# Shaping a minibinder for a DUF473 protein

The starting design is a 76-residue minibinder that lays its sheet against an archaeal DUF473 domain-containing protein.

Target: MRYVVLSGISQQVLKSLETNKVKTIEIRSPHNFLSALETNVGDVIFLTSTSLEDVRPGTTGIIAKINEKQISMHRMVQRTEDFYEEAEVQMARLQLQMKGHARVRRAECCAIGEATVVDADEMKFFEGR

Starting design: SYRFSPELERALREVAEELRKEYPSFEEIAPFKLDDDHVVVKVRIDGKEYLLVVDKDGNSKLYPAKNVDVPVRFFQ

Predicted complex (target, then binder):
């Protein structure tokens, strides 16, 4: 089964999703933001604590359905008498519903935006890795 | 306000020129630097808004802009 990947997700967030079954996460990293743009409400995605560059066959993670998605992008401007600074801030806010665990069979190179896609097998038994 | 690498600036310009040829209504609304290799631009085509993502190599894709807010915020 092919899934869009969110990588580098903290173990604390993954554990909370497993325990609570539904969790809203906020994604700010550029690569995960681009992956989130590729997703739609109703999609099942793969989440792992493994960093993007280390995702490979055998990597385990959580599969979750997107219940809600909100994209925001802001240009923040700070101006004082002695200081002027601009920053761009992006965020994808996803409400996720726990669907199970999966193990990567093959990592695939993605389209524009470097969204990572994996081909993964849903596990019938929980692996505690 | 924005400072893009020369590669990104060229890639965005070329993609925008192609889109203007294909869609006379094409309009750039608000550019946003995502990182050193990507820019996201809110655009309008035929009255509909999209997010145009362009990478430094000239690859591009349009995404629906529904429920996207791209304001300028001031902090003091």
């Amino acid at each position: 089964m092919r899934y869009v990947v969110l990588s580098g997700i903290s173990q604390q967030v993954l554990k909370s999703l497993e325990t609570n079954k539904v969790k809203t996460i906020e994604i700010r990293s550029p690569h995960n933001f681009l992956s989130a743009l590729e997703t739609n409400v109703g999609d099942v995605i793969f989440l792992t604590s493994t960093s993007l560059e280390d995702v490979r066959p055998g990597t385990t993670g959580i599969i979750a359905k997107i219940n809600e998605k909100q994209i925001s992008m802001h240009r923040m401007v700070q101006r004082t008498e002695d200081f002027y600074e601009e920053a761009e801030v992006q965020m994808a806010r996803l409400q996720l519903q726990m669907k199970g665990h999966a193990r990567v069979r093959r990592a695939e190179c993605c389209a524009i935006g470097e969204a990572t896609v994996v081909d993964a097998d849903e596990m019938k038994f929980f692996e505690g890795r | 306000s924005y400072r893009f690498s020369p590669e990104l600036e060229r890639a965005l310009r070329e993609v925008a020129e192609e889109l203007r040829k294909e869609y006379p209504s094409f309009e750039e609304i608000a550019p946003f630097k995502l990182d050193d290799d990507h820019v996201v631009v809110k655009v309008r085509i035929d009255g509909k808004e999209y997010l145009l993502v362009v990478d430094k190599d000239g690859n591009s894709k349009l995404y629906p802009a529904k429920n996207v807010d791209v304001p300028v915020r001031f902090f003091q």

All structures and binding outcomes here are computer predictions, not measurements.

The binder's fifth strand pairs with a target strand, making backbone hydrogen bonds to target Met73, Arg75 and Val77. Binder Leu34 nestles among target Pro30, Phe33, Leu34 and Gln90, while binder Lys61 and Tyr63 meet Glu38 on a target helix.

Each step alters the template, the best design so far, and is compared with it. Residues belong to the binder unless marked as the target's.

## The sheet face and the paired strand

Step 1. Could arginine in place of Lys33, phenylalanine in place of Leu34 and lysine in place of Arg73 give a tighter hold?

Result: No, the predicted hold is far looser. No reliable bound structure emerges, so contacts cannot explain it. Two changes conserve charge; a bulky ring crowding Leu34's niche is a plausible but unisolated cause.

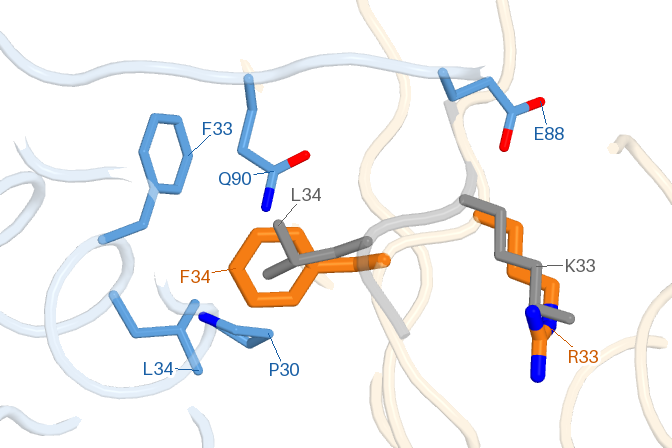
Phenylalanine replaces Leu34 and arginine replaces Lys33 near target Pro30, Phe33 and Glu88, with old side chains gray, new ones orange and target residues blue. Dashes in these pictures mark polar contacts in a single prediction; the description keeps to bonds found in a majority of the models.

Step 2. Would a variant with glutamine in place of Asn59 bind less well than the template?

Result: No, it is predicted to bind about as well. Both amides rest against target Ile112, so the extra length seems to add little. The template stays.

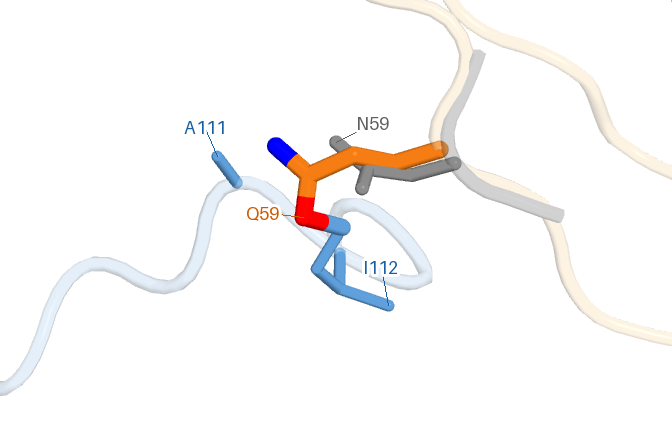
Glutamine replaces Asn59 near target Ala111 and Ile112.

Step 3. Does the binder lose affinity with leucine in place of Val70 and tyrosine in place of Phe74?

Result: No, computed affinity is preserved. Leucine keeps valine's hydrophobic contact with target Met73, while tyrosine only grazes target Val77, where phenylalanine sits closer. Neither change is kept.

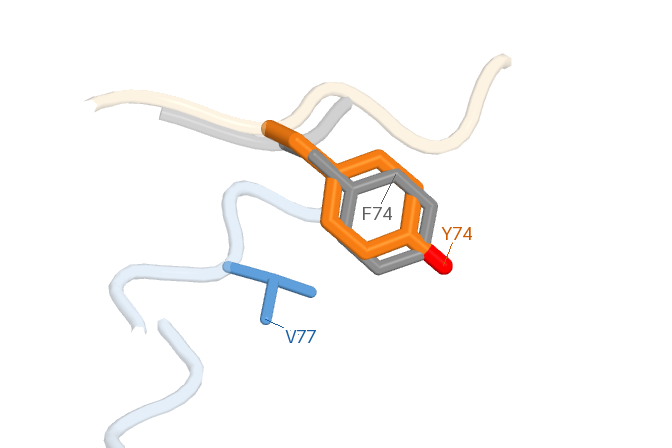
Tyrosine replaces Phe74 near target Val77.

Step 4. Could serine in place of Tyr2 and histidine in place of Asp69 tighten the hold?

Result: Yes, the modelled hold is tighter, and both changes enter the template. Serine gives up tyrosine's hydrogen bond and packing with target Arg75, while neighbouring Arg3 settles against target Glu88. Histidine retains the backbone bond to target Met73. These contacts do not clearly explain the gain.

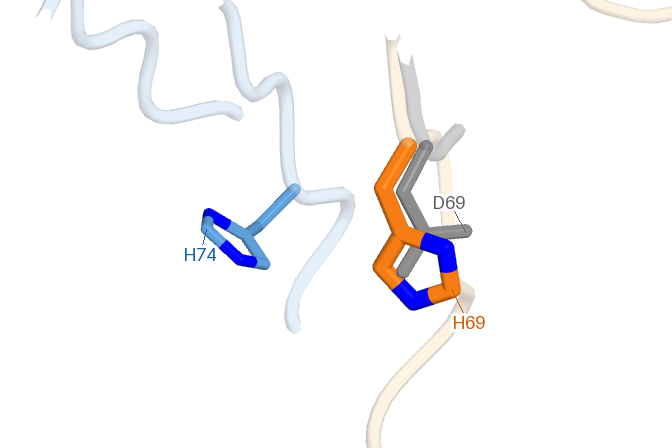
Histidine replaces Asp69 near target His74.

Step 5. Would binding weaken with phenylalanine in place of Asp35, alanine in place of Lys61 and isoleucine in place of Phe74?

Result: Yes, predicted binding is far weaker, and the binder cannot be placed reliably. In the template, Asp35 touches target Pro30, Phe74 touches target Val77, and Lys61 forms a salt bridge with target Glu38. Alanine cannot supply that charge, which may contribute, though any of the three changes could matter.

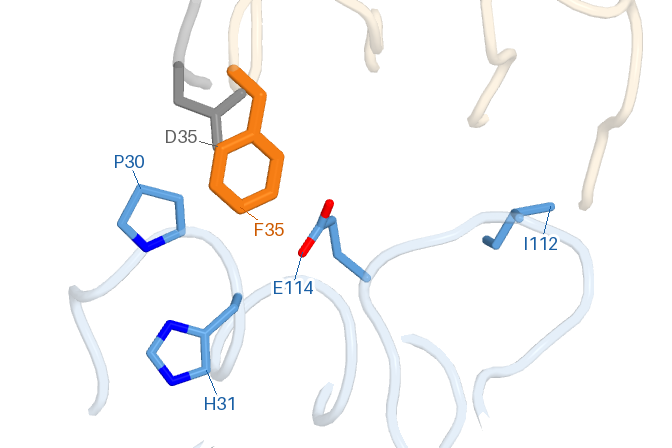
Phenylalanine replaces Asp35 near target Pro30, His31 and Ile112.

Step 6. Is affinity lost with valine in place of Ala30 and glutamate in place of both Pro71 and Arg73?

Result: No, predicted affinity rises, and all three changes are kept. Unlike proline, Glu71 has a backbone NH to donate, and it adds a bond to target Met73 alongside that to target Arg75. Glu73 keeps the strand pairing and hydrogen-bonds to target His74. Val30 brushes target Arg75, where alanine has no lasting contact. Fuller strand pairing is a likely contributor, though not tested alone.

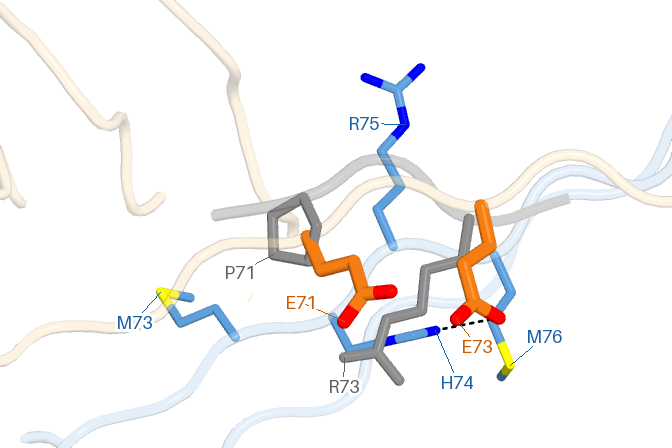
Glutamates replace Pro71 and Arg73 along target Met73, His74, Arg75 and Met76.

## The loops and the rim

Step 7. Could leucine in place of Arg3, arginine in place of Lys33 and phenylalanine in place of Tyr63 strengthen the hold?

Result: No, a looser hold is predicted. Leucine forfeits Arg3's salt bridges to target Glu86 and Glu88. Phenylalanine still lies against target Leu37 and Glu38 but lacks the hydroxyl that bonds to the latter. Position 33 remains marginal, so the lost polar links probably matter more.

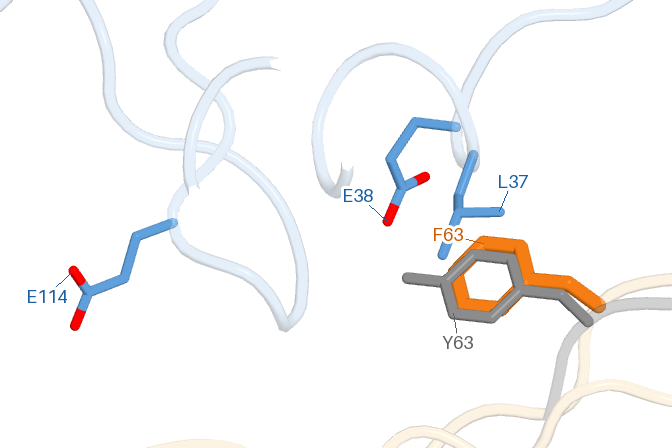
Phenylalanine replaces Tyr63 near target Leu37 and Glu38.

Step 8. Would a variant with leucine in place of Phe26 and tyrosine in place of Phe74 bind less well?

Result: No, modelled binding is about equal. Neither residue at 26 stays in touch with the target, and either ring at 74 leans on target Val77. The template is unchanged.

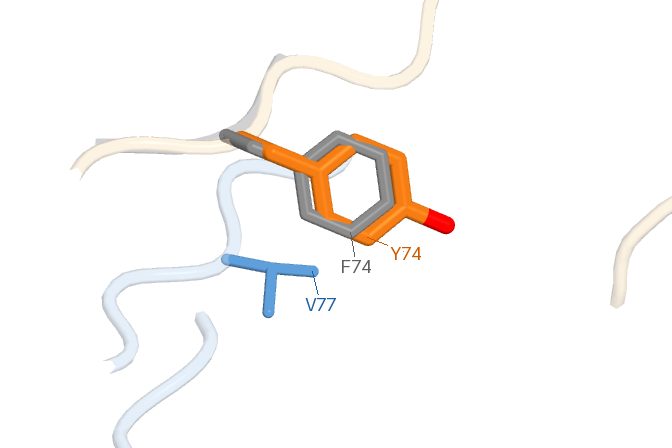
Tyrosine replaces Phe74 beside target Val77.

Step 9. Does affinity fall with tyrosine in place of Ser2, aspartate in place of His69 and arginine in place of Glu73?

Result: No, predicted affinity holds, and the template stays. Position 2 has no stable contact either way. Backbone pairing persists at 69 and 73, while the hydrogen bond to target His74 passes from Glu73 to Asp69. All three changes restore starting residues, suggesting that Val30, Glu71 or both sustain the progress so far.

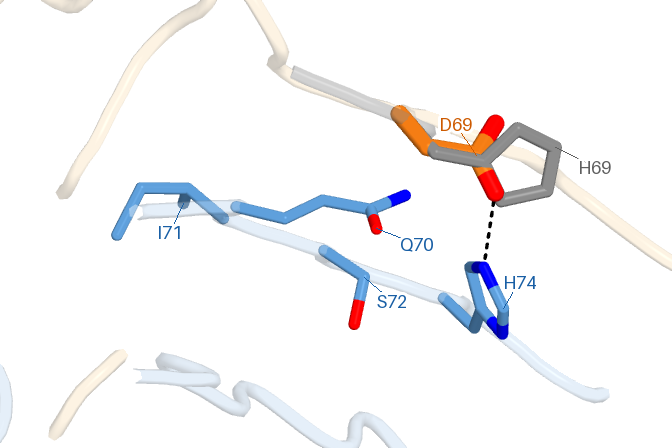
Aspartate replaces His69 near target Ile71, Ser72 and His74.

Step 10. Could tyrosine in place of Lys42, glutamine in place of Asn59 and asparagine in place of Gln76 give a tighter hold?

Result: Yes, the computed hold tightens, and all three join the template. Position 42 still lacks a lasting contact, Gln59 reaches target Ile112, which Asn59 no longer does, and position 76 still only skims the target. Elsewhere, Asn67 gains hydrogen bonds to the backbone of target Lys69 and Ile71. That longer pairing may help, but no single change earns the credit; Gln59 alone is neutral in step 2.

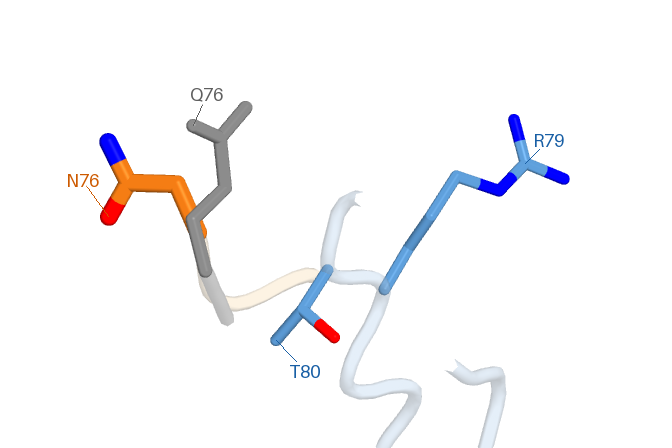
Asparagine replaces Gln76 near target Arg79 and Thr80.

## Along the target's strand

Step 11. Would tyrosine in place of Val30 make the design bind less well?

Result: No, it is predicted to bind better, and it becomes the template. Where valine hardly reaches target Arg75, tyrosine lies against it and forms a hydrogen bond. A ring tipped with a hydroxyl suits arginine's flat, polar end, which probably explains the gain. Nearby, Phe32 and Lys33 pick up contacts with target Gln90.

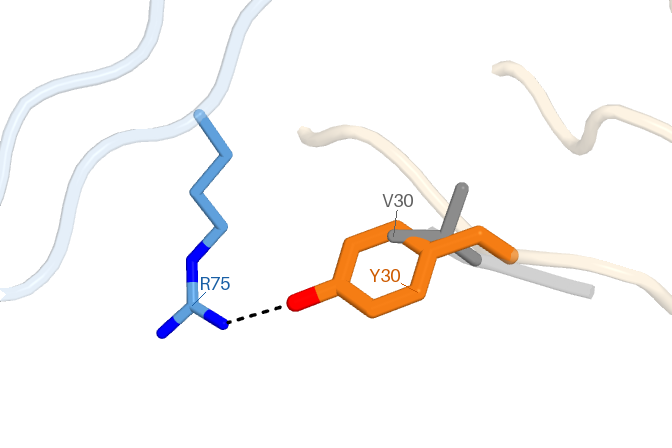
Tyrosine replaces Val30 near target Arg75.

Step 12. Does the binder lose affinity with aspartate in place of His69, arginine in place of Glu71 and glutamine in place of Asn76?

Result: No, expected affinity is preserved, and the template stands. The backbone bonds to target Ile71, Met73 and Arg75 survive, and position 76 stays peripheral. Tolerance of a charge reversal at 71 suggests that its backbone matters more than its charge.

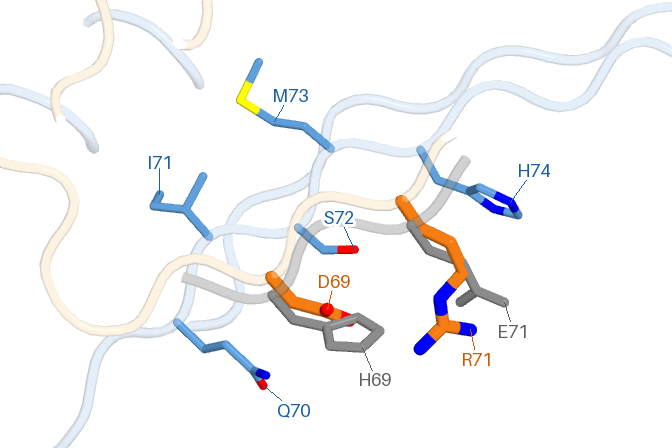
Aspartate replaces His69 and arginine replaces Glu71 along target Gln70 to His74.

Step 13. Could glutamate in place of Arg3 and glutamine in place of Asn67 tighten the hold?

Result: No, the predicted hold is much looser. Glu3 loses arginine's salt bridge to target Glu88 and disengages, plausibly through charge repulsion. The longer Gln67 keeps the backbone bond to target Ile71 but loses asparagine's contacts with target Lys69 and Gln70. Either change, or both, could be responsible.

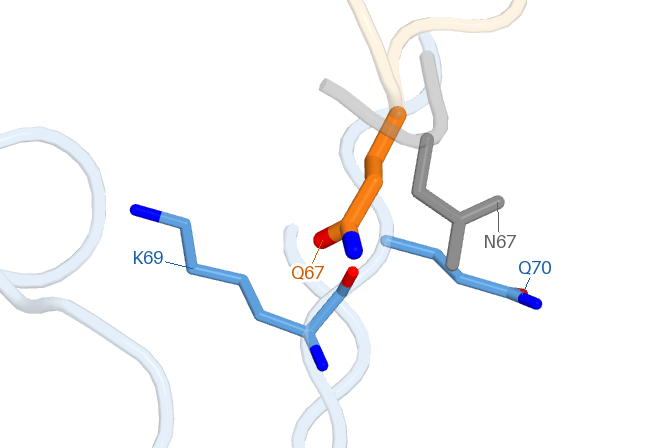
Glutamine replaces Asn67 near target Lys69 and Gln70.

Step 14. Would binding weaken with threonine in place of Asp55, glutamate in place of His69 and arginine in place of Glu73?

Result: No, computed binding is similar, and nothing is carried forward. Threonine adds only a glancing contact with target Ile112. Both strand positions keep their backbone bonds, and Glu71 takes over hydrogen bonding to target His74 from position 73.

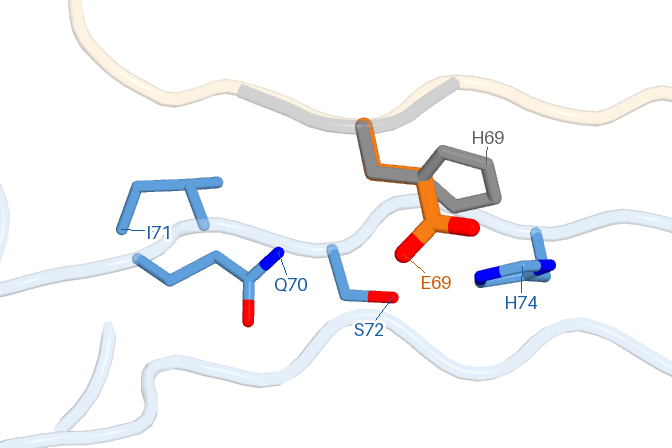
Glutamate replaces His69 near target Ile71, Ser72 and His74.

Step 15. Is affinity lost with aspartate in place of Leu51 and tyrosine in place of Asn67?

Result: Yes, predicted affinity drops sharply. Tyrosine lies against target Ile71, Ser72 and Met73 but loses asparagine's bonds to the target backbone, and His69 loses its bond to target Ile71. Aspartate gives up leucine's light contact with target Leu37 and Ile71. Frayed pairing and a charge near hydrophobic groups could both be costly.

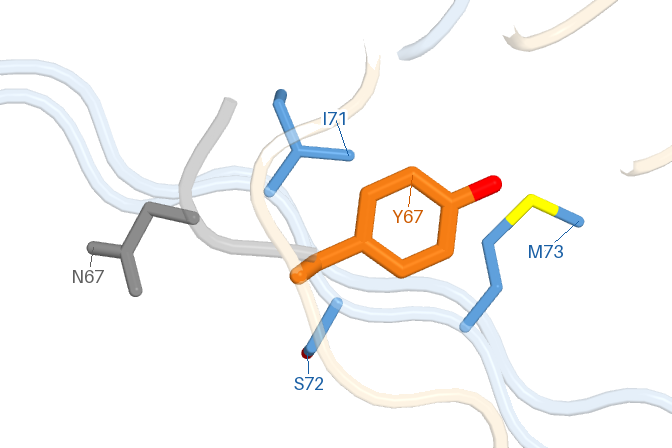
Tyrosine replaces Asn67 near target Ile71, Ser72 and Met73, with the old binder overlaid on the new pose.

Step 16. Could serine in place of Phe74 give a tighter hold?

Result: No, the modelled hold stays similar, and Phe74 remains. Small, polar serine surrenders most of the ring's contact with target Val77, so that packing appears to contribute little.

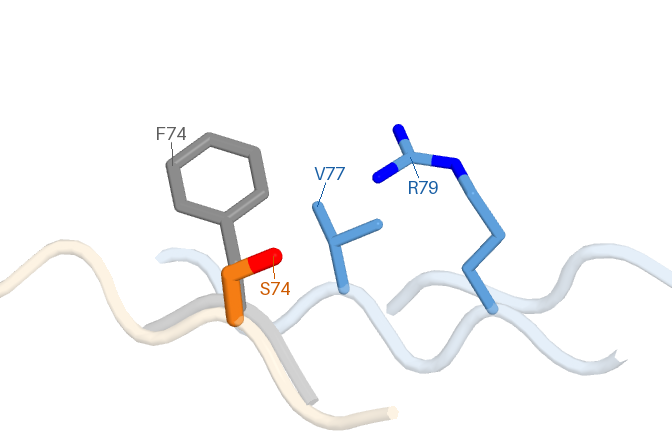
Serine replaces Phe74 near target Val77 and Arg79.

Step 17. Would a variant with lysine in place of Val72, glutamine in place of Glu73 and tyrosine in place of Phe74 bind less well?

Result: Yes, it is predicted to bind far less well. Lysine, like valine, only grazes target Arg75, but Tyr30 loses its hydrogen bond to that residue. Gln73 keeps the pairing while losing contact with target His74 and Met76, and Tyr74 still meets target Val77. Similar shifts at 73 and 74 are tolerated earlier, so suspicion falls on lysine's positive charge near target Arg75, though it is not tested alone.

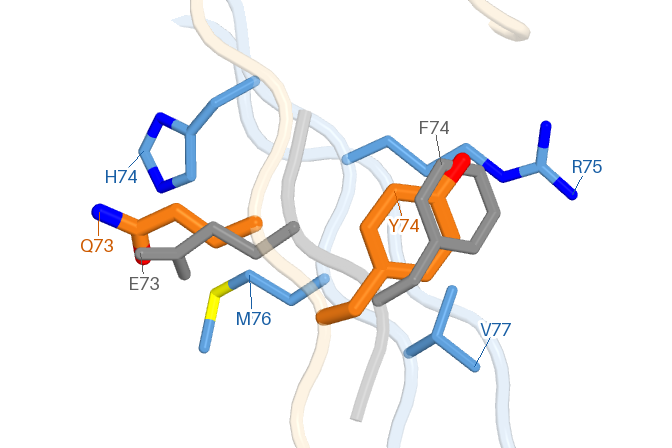
Glutamine replaces Glu73 and tyrosine replaces Phe74 along target His74 to Val77.

## The whole interface

The best design is the template from step 11, predicted to bind far better than the start. Its new residues are Ser2, Tyr30, Tyr42, Gln59, His69, Glu71, Glu73 and Asn76.

Final design: SSRFSPELERALREVAEELRKEYPSFEEIYPFKLDDDHVVVYVRIDGKEYLLVVDKDGQSKLYPAKNVHVEVEFFN

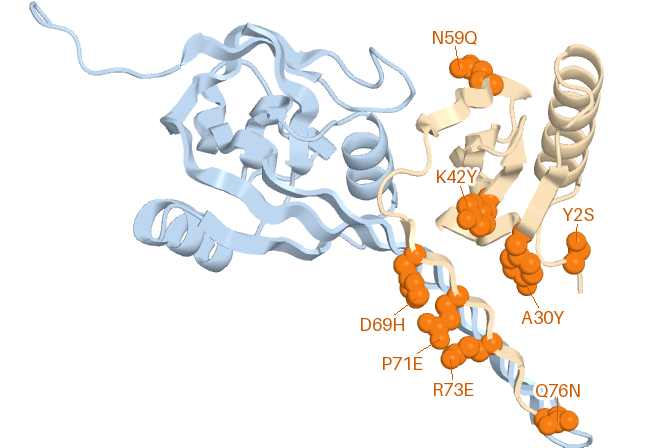
The final complex shows the target in pale blue and the binder in pale orange, with side chains that differ from the start as orange spheres.

The predictions favor a long run of backbone pairing, from Asn67 to Phe75, along target Ile71 to Arg79. They favor a short amide at 67 and a residue with a backbone NH at 71. Positions 69, 71 and 73 accept varied polar side chains, and 74 need not be aromatic.

Among side chains, tyrosine at 30, facing target Arg75, has the clearest support. Grouped changes also suggest keeping positive charges at 3 and 61, opposite target Glu88 and Glu38 respectively, with leucine at 34 and tyrosine at 63 against the target helix. Phe32, Val40 and Phe75 add hydrophobic contact but are never varied.

The predictions disfavor combinations that put acids at 3 or 51, larger residues at 34 or 67, or lysine at 72, and those that strip away polar links to target Glu38.